Student: The target is a pyridoxamine 5'-phosphate oxidase N-terminal domain-containing protein from Alphaproteobacteria.

Target sequence: MKEGTAMPLMDIPSTPLEGEALRALTLGDMATLALVLPAAGLENAASPLRKPSLSTLTADGAPATRTVILRALEREARRFSFFTDARSHKVAEIAADPRASLLFYDPACDIQARFSGKAAIHRQGPLADAAWAGAAPPSRRAYLAEAAPGALSSGPVSGLPQDVEGIIPPLERLEEGRRHFALLEFIFEEADILVLSRSGHRRARIRFSAEAAQGTWLYP

Starting binder: RLRFRLDDGITAEVTVFSVEDDDGEISYYILIHIRDENDGSSGFVVIRLWEEDGEWRERVTTIRFSRR

Co-folded model of the target and the binder:
Amino acid sequence: MKEGTAMPLMDIPSTPLEGEALRALTLGDMATLALVLPAAGLENAASPLRKPSLSTLTADGAPATRTVILRALEREARRFSFFTDARSHKVAEIAADPRASLLFYDPACDIQARFSGKAAIHRQGPLADAAWAGAAPPSRRAYLAEAAPGALSSGPVSGLPQDVEGIIPPLERLEEGRRHFALLEFIFEEADILVLSRSGHRRARIRFSAEAAQGTWLYP
Amino acid sequence: RLRFRLDDGITAEVTVFSVEDDDGEISYYILIHIRDENDGSSGFVVIRLWEEDGEWRERVTTIRFSRR
């Protein structure tokens, strides 16, 4: 922490930006928002930034979108990580066409960050194994579900086997779900940052390469 | 990626990048992601550096998260 500059301490915006804070935004500030806002989702489980929307392409080229849970962000690798069920439609879709879009929205400050890039699935190997080993038991239990996400059901179900519904089973039981676990990595090259404000919006496109970013203002 | 231990349970991760604006002017950004495992708090120190009239200028902003 550098104390020689008389700068006030600030929190992540908890209300929409207005006035001088809005007017003073630079392209660097927009790039910073793209790299900083998703971190709030990792740091606070209650944050809407923990649950961005991921869009993929179906076999027919149609969009398919669902909420995913942010597990990691490696800023210099431009990579977001998620856990997913290998049986899900998104896994097959990504395997056929890796192009994807990832959207974060913070309703408290009305900022949208949309990332464009490509997704990859890891079912096996050291990356998937490490992700599984680091997953909390409740997260691992999800992969004991008896059918694929989206499969037909005759009535409301959790999908969990009866012996594990409502409890955290022993480690050896949890391990039976490993075969359905997959790590989803999303690598972005571009972010589109939209700051909504009653005073007039701001929007920028940020293209990332290595240790540089190129910013361009856009009409909102 | 650079990671540092500042104290027991307190770490920092540093990200450095440059941004070229519409006028071709370049600013440099240093993002320091500080995590305190002792109380679950975290945040960023954002340092912007640029040259103006032959002198380097800096602006420091702190962004805090609440963590449990």

Tutor: All structures and effects discussed here are predictions from a structural model, unverified by measurement.

Student: Is a variant with proline in place of the binder's Ser66 predicted to outperform the starting design?

Tutor: Yes, it is. Ser66, in a loop, has no lasting target contact, whereas proline rests against the target's Ile12 and may also stiffen the loop. Elsewhere, binder Asp22 gains a hydrogen bond to target Thr216 and binder Arg59 a salt bridge to target Asp29, while binder Ile63 leaves target Val36. This becomes the working design.

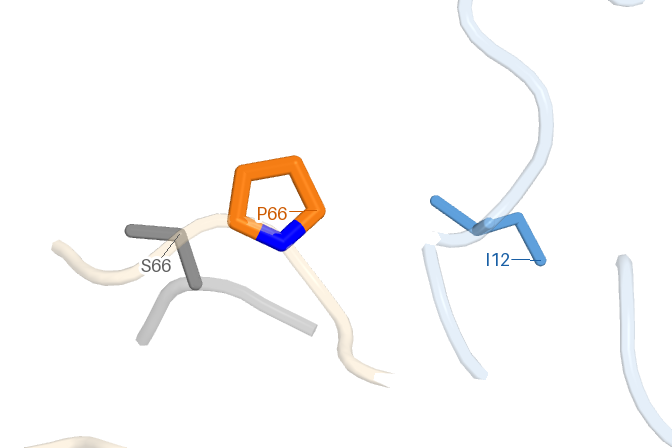
Proline in place of Ser66 near target Ile12, with the old side chain gray, the new one orange and target residues blue. Only one of the repeated predictions is pictured each time, with dashes for its possible hydrogen bonds; the text counts only contacts that most of the models share.

Student: How would you characterise the impact of aspartate in place of His33?

Tutor: The modelled bound state is greatly destabilised. His33, on strand 3, hydrogen-bonds to the target's Glu43 and Arg75. With aspartate, the model cannot place the binder reliably, so any explanation is tentative, but a negative charge beside Glu43 could be repelled. His33 stays.

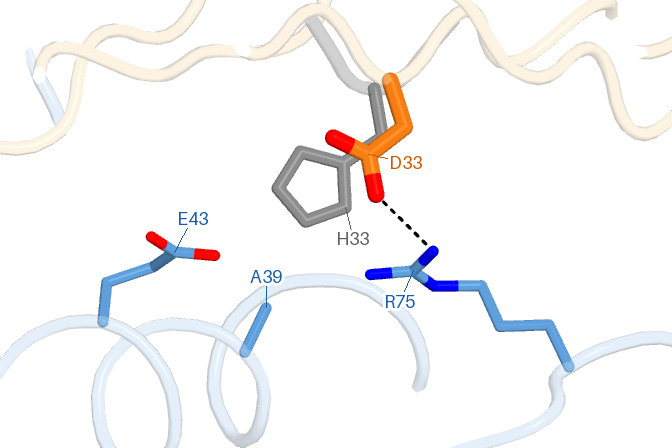
Aspartate in place of His33, with target Ala39, Glu43 and Arg75.

Student: Explain what glutamine in place of Asp22 does to binding.

Tutor: It enhances predicted binding. The loop aspartate touches and hydrogen-bonds to the target's Thr216. Glutamine still touches Thr216 but bonds to the backbone of target Trp217 instead, probably helped by its longer reach and an amide that can donate hydrogen bonds. The working design now carries Pro66 and Gln22.

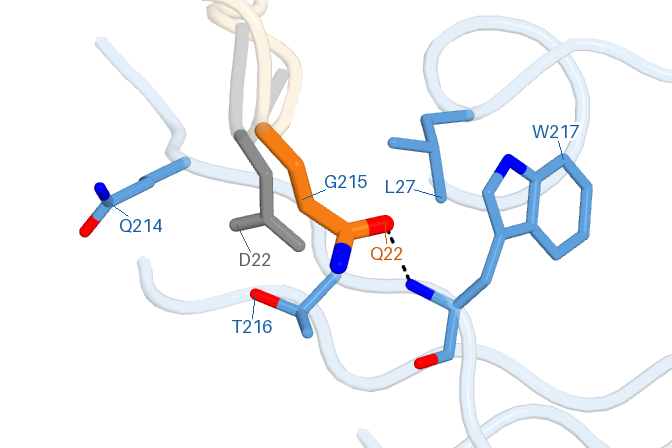
Glutamine in place of Asp22, with target Leu27, Gln214, Gly215, Thr216 and Trp217.

Student: Does isoleucine in place of Thr62 give enhanced affinity over the working design?

Tutor: No, predicted affinity is comparable. Either residue on strand 5 lies against the target's Leu9 and pairs its backbone with target Met10. That pairing needs no particular side chain, and both residues suit a strand. We keep threonine.

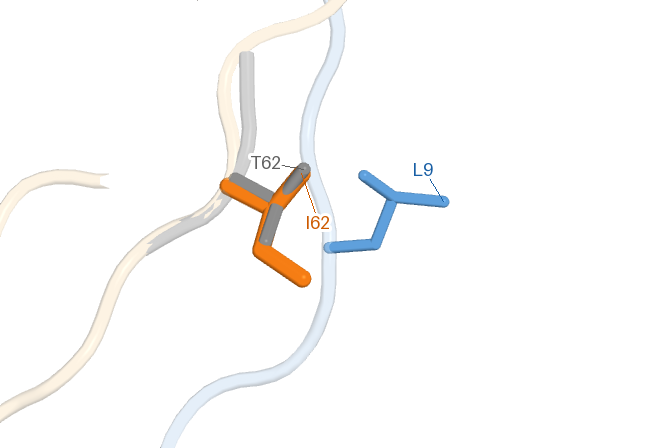
Isoleucine in place of Thr62, beside target Leu9.

Student: Is it correct that lysine in place of Arg1 outperforms the working design?

Tutor: No, computed performance is on par. Both residues lean on the target's Glu76 from the binder's tip. Lysine adds a salt bridge there, and binder Arg68 forms one with target Glu43, but such pairs may be worth little when exposed to water. Arg1 remains.

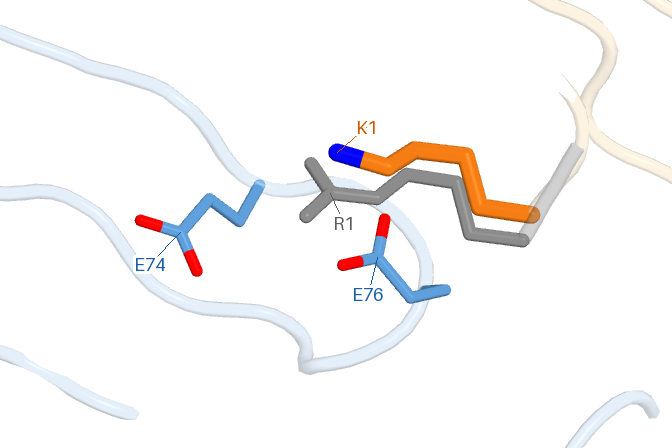
Lysine in place of Arg1, with target Glu74 and Glu76.

Student: What impact does leucine in place of Phe65 have on the bound state?

Tutor: It is predicted to be destabilised. From its loop, the phenylalanine ring covers the target's Ile12, Val36, Ala39, Ala40 and Glu43. Leucine reaches only Ile12 and Ala39, so it seems too small for this largely nonpolar patch. Binder His33 also loses its bond to target Glu43, and binder Thr61 its contact with target Met10. Phe65 stays.

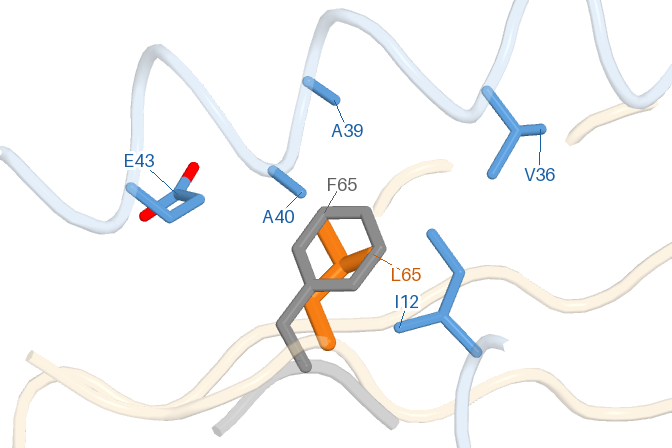
Leucine in place of Phe65, with target Ile12, Val36, Ala39, Ala40 and Glu43.

Student: Explain what proline in place of Ser18 does.

Tutor: It leaves predicted binding essentially unchanged. Ser18, on strand 2, makes backbone hydrogen bonds with the target's Glu211 and Ala213. Proline has no backbone NH and keeps only the Ala213 bond, but its ring sits against target Glu211 and Ala212, which may compensate. Serine is retained.

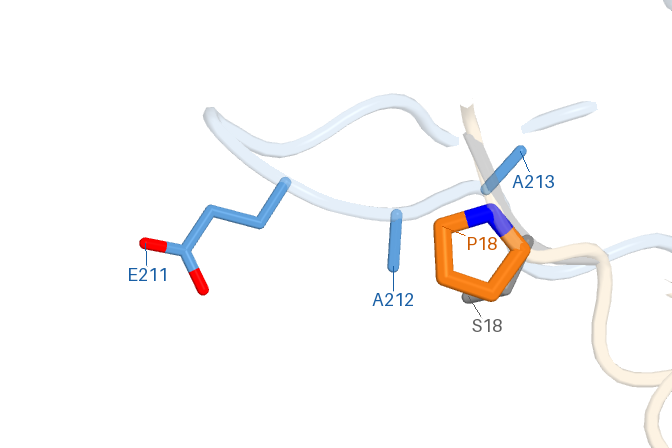
Proline in place of Ser18, with target Glu211, Ala212 and Ala213.

Student: Does aspartate in place of Glu58 enhance affinity?

Tutor: No, it is expected to be comparable. On strand 5, either acid merely grazes the target's N-terminal stretch around Gly4 and Thr5, so shortening it probably matters little. A new contact between binder Thr15 and target Arg75 brings no evident benefit, and Glu58 stays.

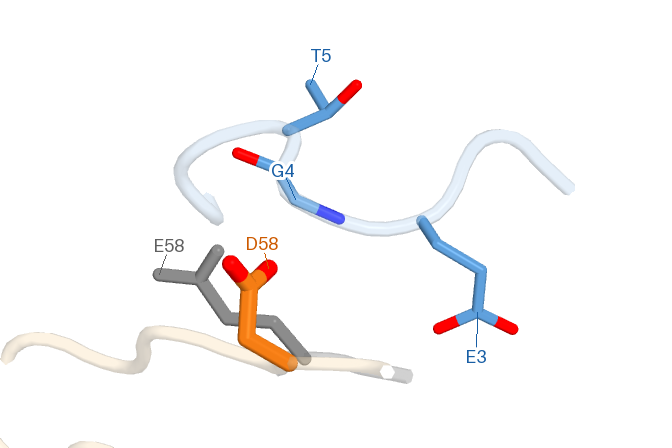
Aspartate in place of Glu58, with target Glu3, Gly4 and Thr5.

Student: Does the variant with tryptophan in place of Phe44 outperform the working design?

Tutor: No, it is predicted to underperform by a wide margin. Phe44, on strand 4, nestles against the target's Val36, Ala39 and Arg75. Tryptophan loses Ala39, while binder Arg35 and Ser42 lose contacts with target Glu43, and binder Thr62 loses its backbone pairing with target Met10. The larger ring may push the surfaces out of register, so we keep Phe44.

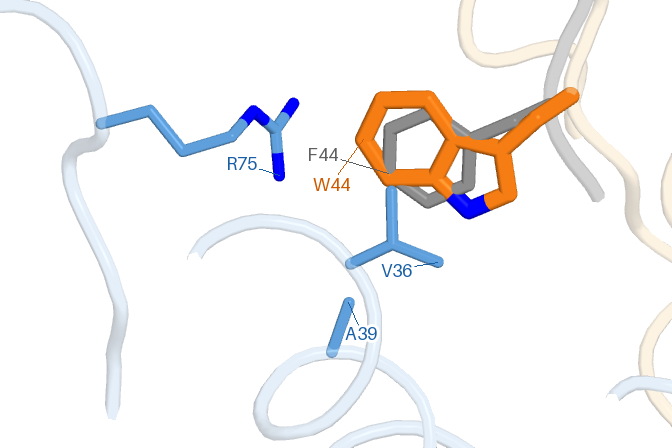
Tryptophan in place of Phe44, with target Val36, Ala39 and Arg75.

Student: How would you characterise histidine in place of Phe44?

Tutor: The modelled bound state is strongly destabilised. Histidine keeps the target's Val36 and Arg75, even hydrogen-bonding to the latter, but also misses Ala39. Binder Glu13 and His33 lose their bonds to that arginine, despite some new packing nearby. With both a bulkier and a smaller, more polar ring faring badly, the site appears to favor phenylalanine's size and nonpolar surface. It stays.

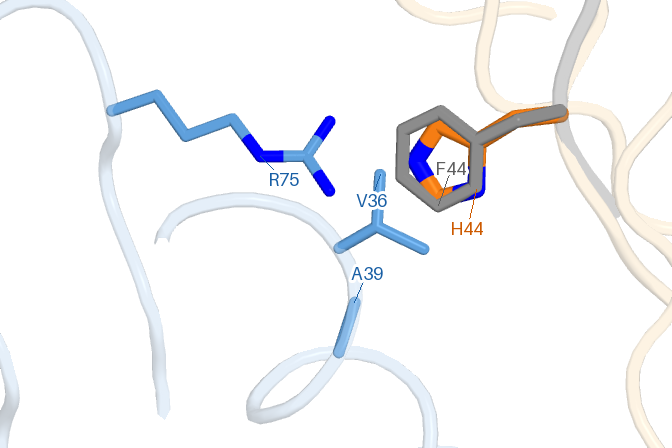
Histidine in place of Phe44, with target Val36, Ala39 and Arg75.

Student: What does glutamine in place of Glu13 do to binding?

Tutor: Predicted binding is about the same. The salt bridge from strand 2 to the target's Arg75 goes, and glutamine only brushes target Arg75 and Glu76. Either that bridge contributes little, or a new one between binder Arg68 and target Glu43 offsets it. Glu13 is kept.

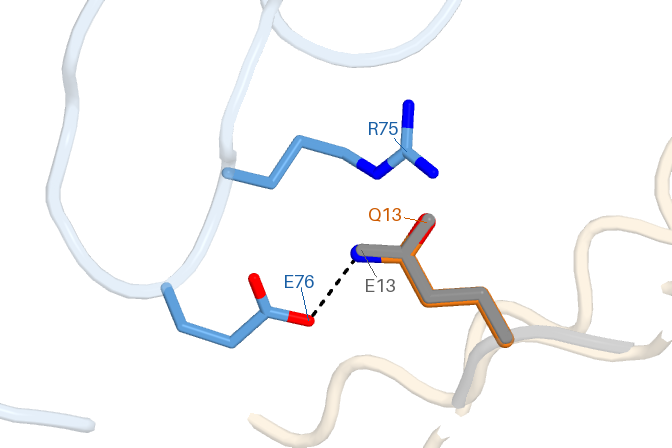
Glutamine in place of Glu13, with target Arg75 and Glu76.

Student: Does arginine in place of Glu25 enhance affinity?

Tutor: No, computed affinity is comparable. Neither residue at this strand 3 position holds any contact with the target, which likely explains why even reversing the charge is tolerated. The working design is unchanged.

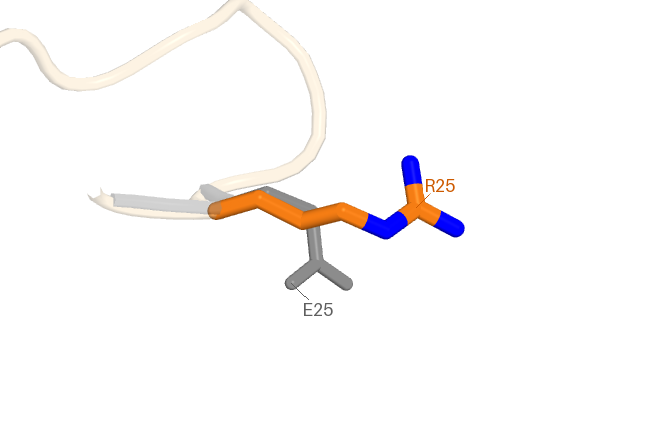
Arginine in place of Glu25, with no target residue near enough to draw.

Student: Is it correct that isoleucine in place of Arg59 outperforms the working design?

Tutor: No, the prediction is that it underperforms. Arg59, on strand 5, forms a salt bridge with the target's Asp29. Isoleucine cannot, and lies against target Thr5 and Ala6 instead, while binder Tyr29 loses a hydrogen bond to target Thr26. The new nonpolar contact apparently fails to repay those losses, so Arg59 stays.

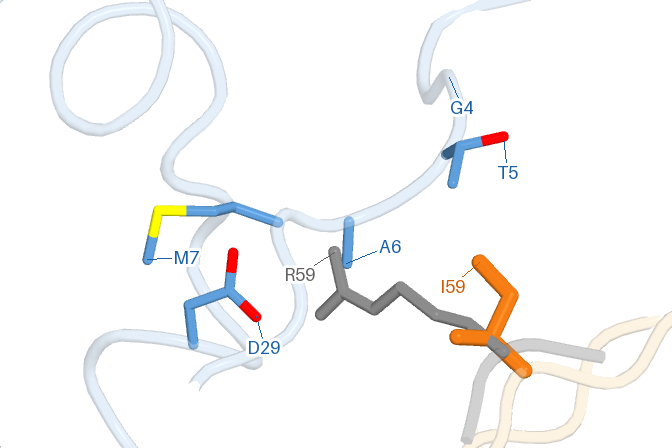
Isoleucine in place of Arg59, with target Gly4, Thr5, Ala6, Met7 and Asp29.

Student: How does methionine in place of Phe17 affect the bound state?

Tutor: It is predicted to be stabilised. Both residues reach from strand 2 to the target's helical Ala31 and Leu35. Binder Leu31 gains contact with target Thr32, while binder Val19 leaves target Leu27. The contacts don't clearly explain the gain, though flexible methionine may let the sheet settle more snugly on the helix. Met17 joins the working design.

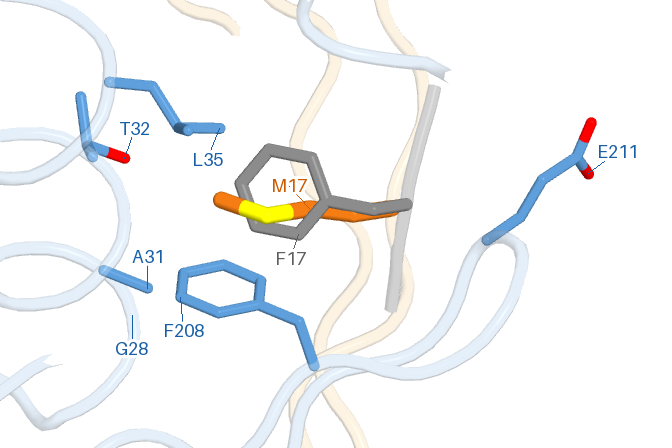
Methionine in place of Phe17, with target Gly28, Ala31, Thr32, Leu35, Phe208 and Glu211.

Student: Explain what tyrosine in place of Phe65 does.

Tutor: It impairs predicted binding. Tyrosine keeps all of phenylalanine's contacts and adds a hydrogen bond to the backbone of target Val36. Binder Ser42 gains a bond to target Glu43, while binder Thr15 loses one to target Arg75. These contacts leave the decline unexplained, but burying a hydroxyl may cost more than its bond returns. Together with leucine, this suggests a preference for a broad, wholly nonpolar ring, and Phe65 remains.

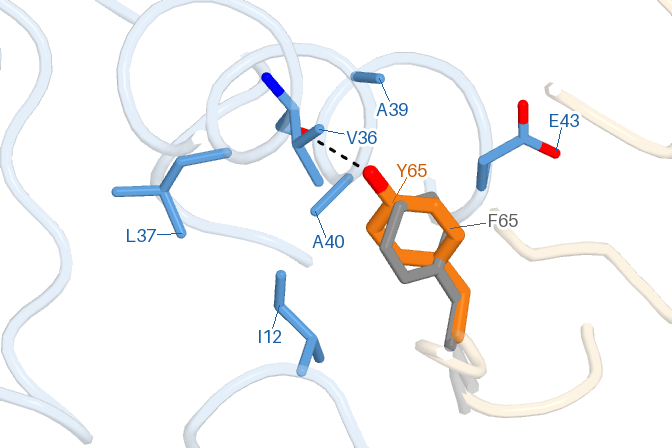
Tyrosine in place of Phe65, with target Ile12, Val36, Leu37, Ala39, Ala40 and Glu43.

Student: Does lysine in place of Arg35 enhance affinity?

Tutor: No, predicted affinity is comparable. Lysine preserves the salt bridge from strand 3 to the target's Glu43, although both it and binder Ser42 lack the earlier packing against that glutamate. The charge seems to matter more than the shape. Arg35 is kept.

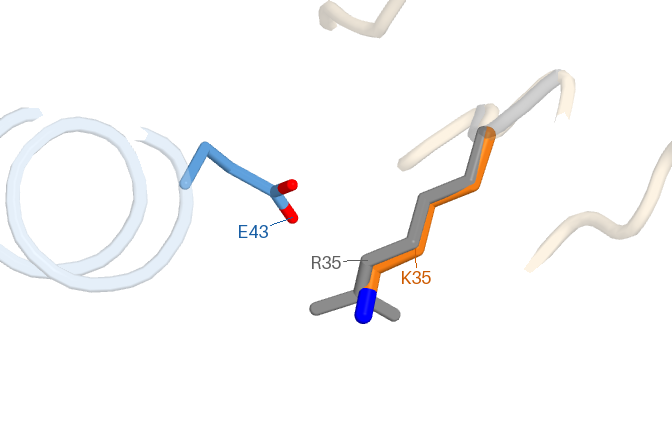
Lysine in place of Arg35, beside target Glu43.

Student: Which design is best overall?

Tutor: The one carrying Met17, Gln22 and Pro66. It is predicted to bind far better than the starting design, with a confidently modelled interface.

Final sequence: RLRFRLDDGITAEVTVMSVEDQDGEISYYILIHIRDENDGSSGFVVIRLWEEDGEWRERVTTIRFPRR

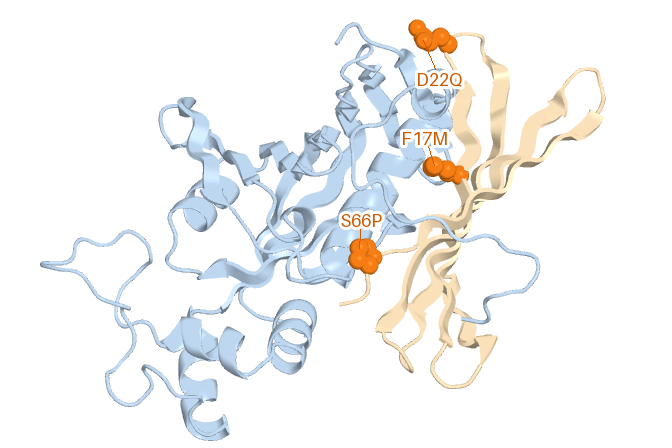
The whole final complex, with the target pale blue, the binder pale orange and side chains that differ from the start as orange spheres.

Student: What does this target want from a binder?

Tutor: The predictions favor a sheet that lays nonpolar side chains over the target's helical surface from Ala31 to Ala40. That means phenylalanine at binder positions 44 and 65 and methionine at 17, with proline at 66 against target Ile12. At the edges, the backbone of binder strand 2 pairs with the target around Ala213, and strand 5 with target Met10 and Ile12.

Among the binder's polar residues, they favor His33 between target Glu43 and Arg75, Arg59 facing target Asp29, and Gln22 reaching the backbone of target Trp217. Either arginine or lysine serves at binder position 35, and positions 1, 13, 18, 25, 58 and 62 tolerate the substitutions tried.

They argue against aspartate at 33, a bulkier or more polar ring at 44, a smaller side chain or added hydroxyl at 65, and trading the charge at 59 for a nonpolar group. An extra hydrogen bond or salt bridge does not by itself mean better predicted binding.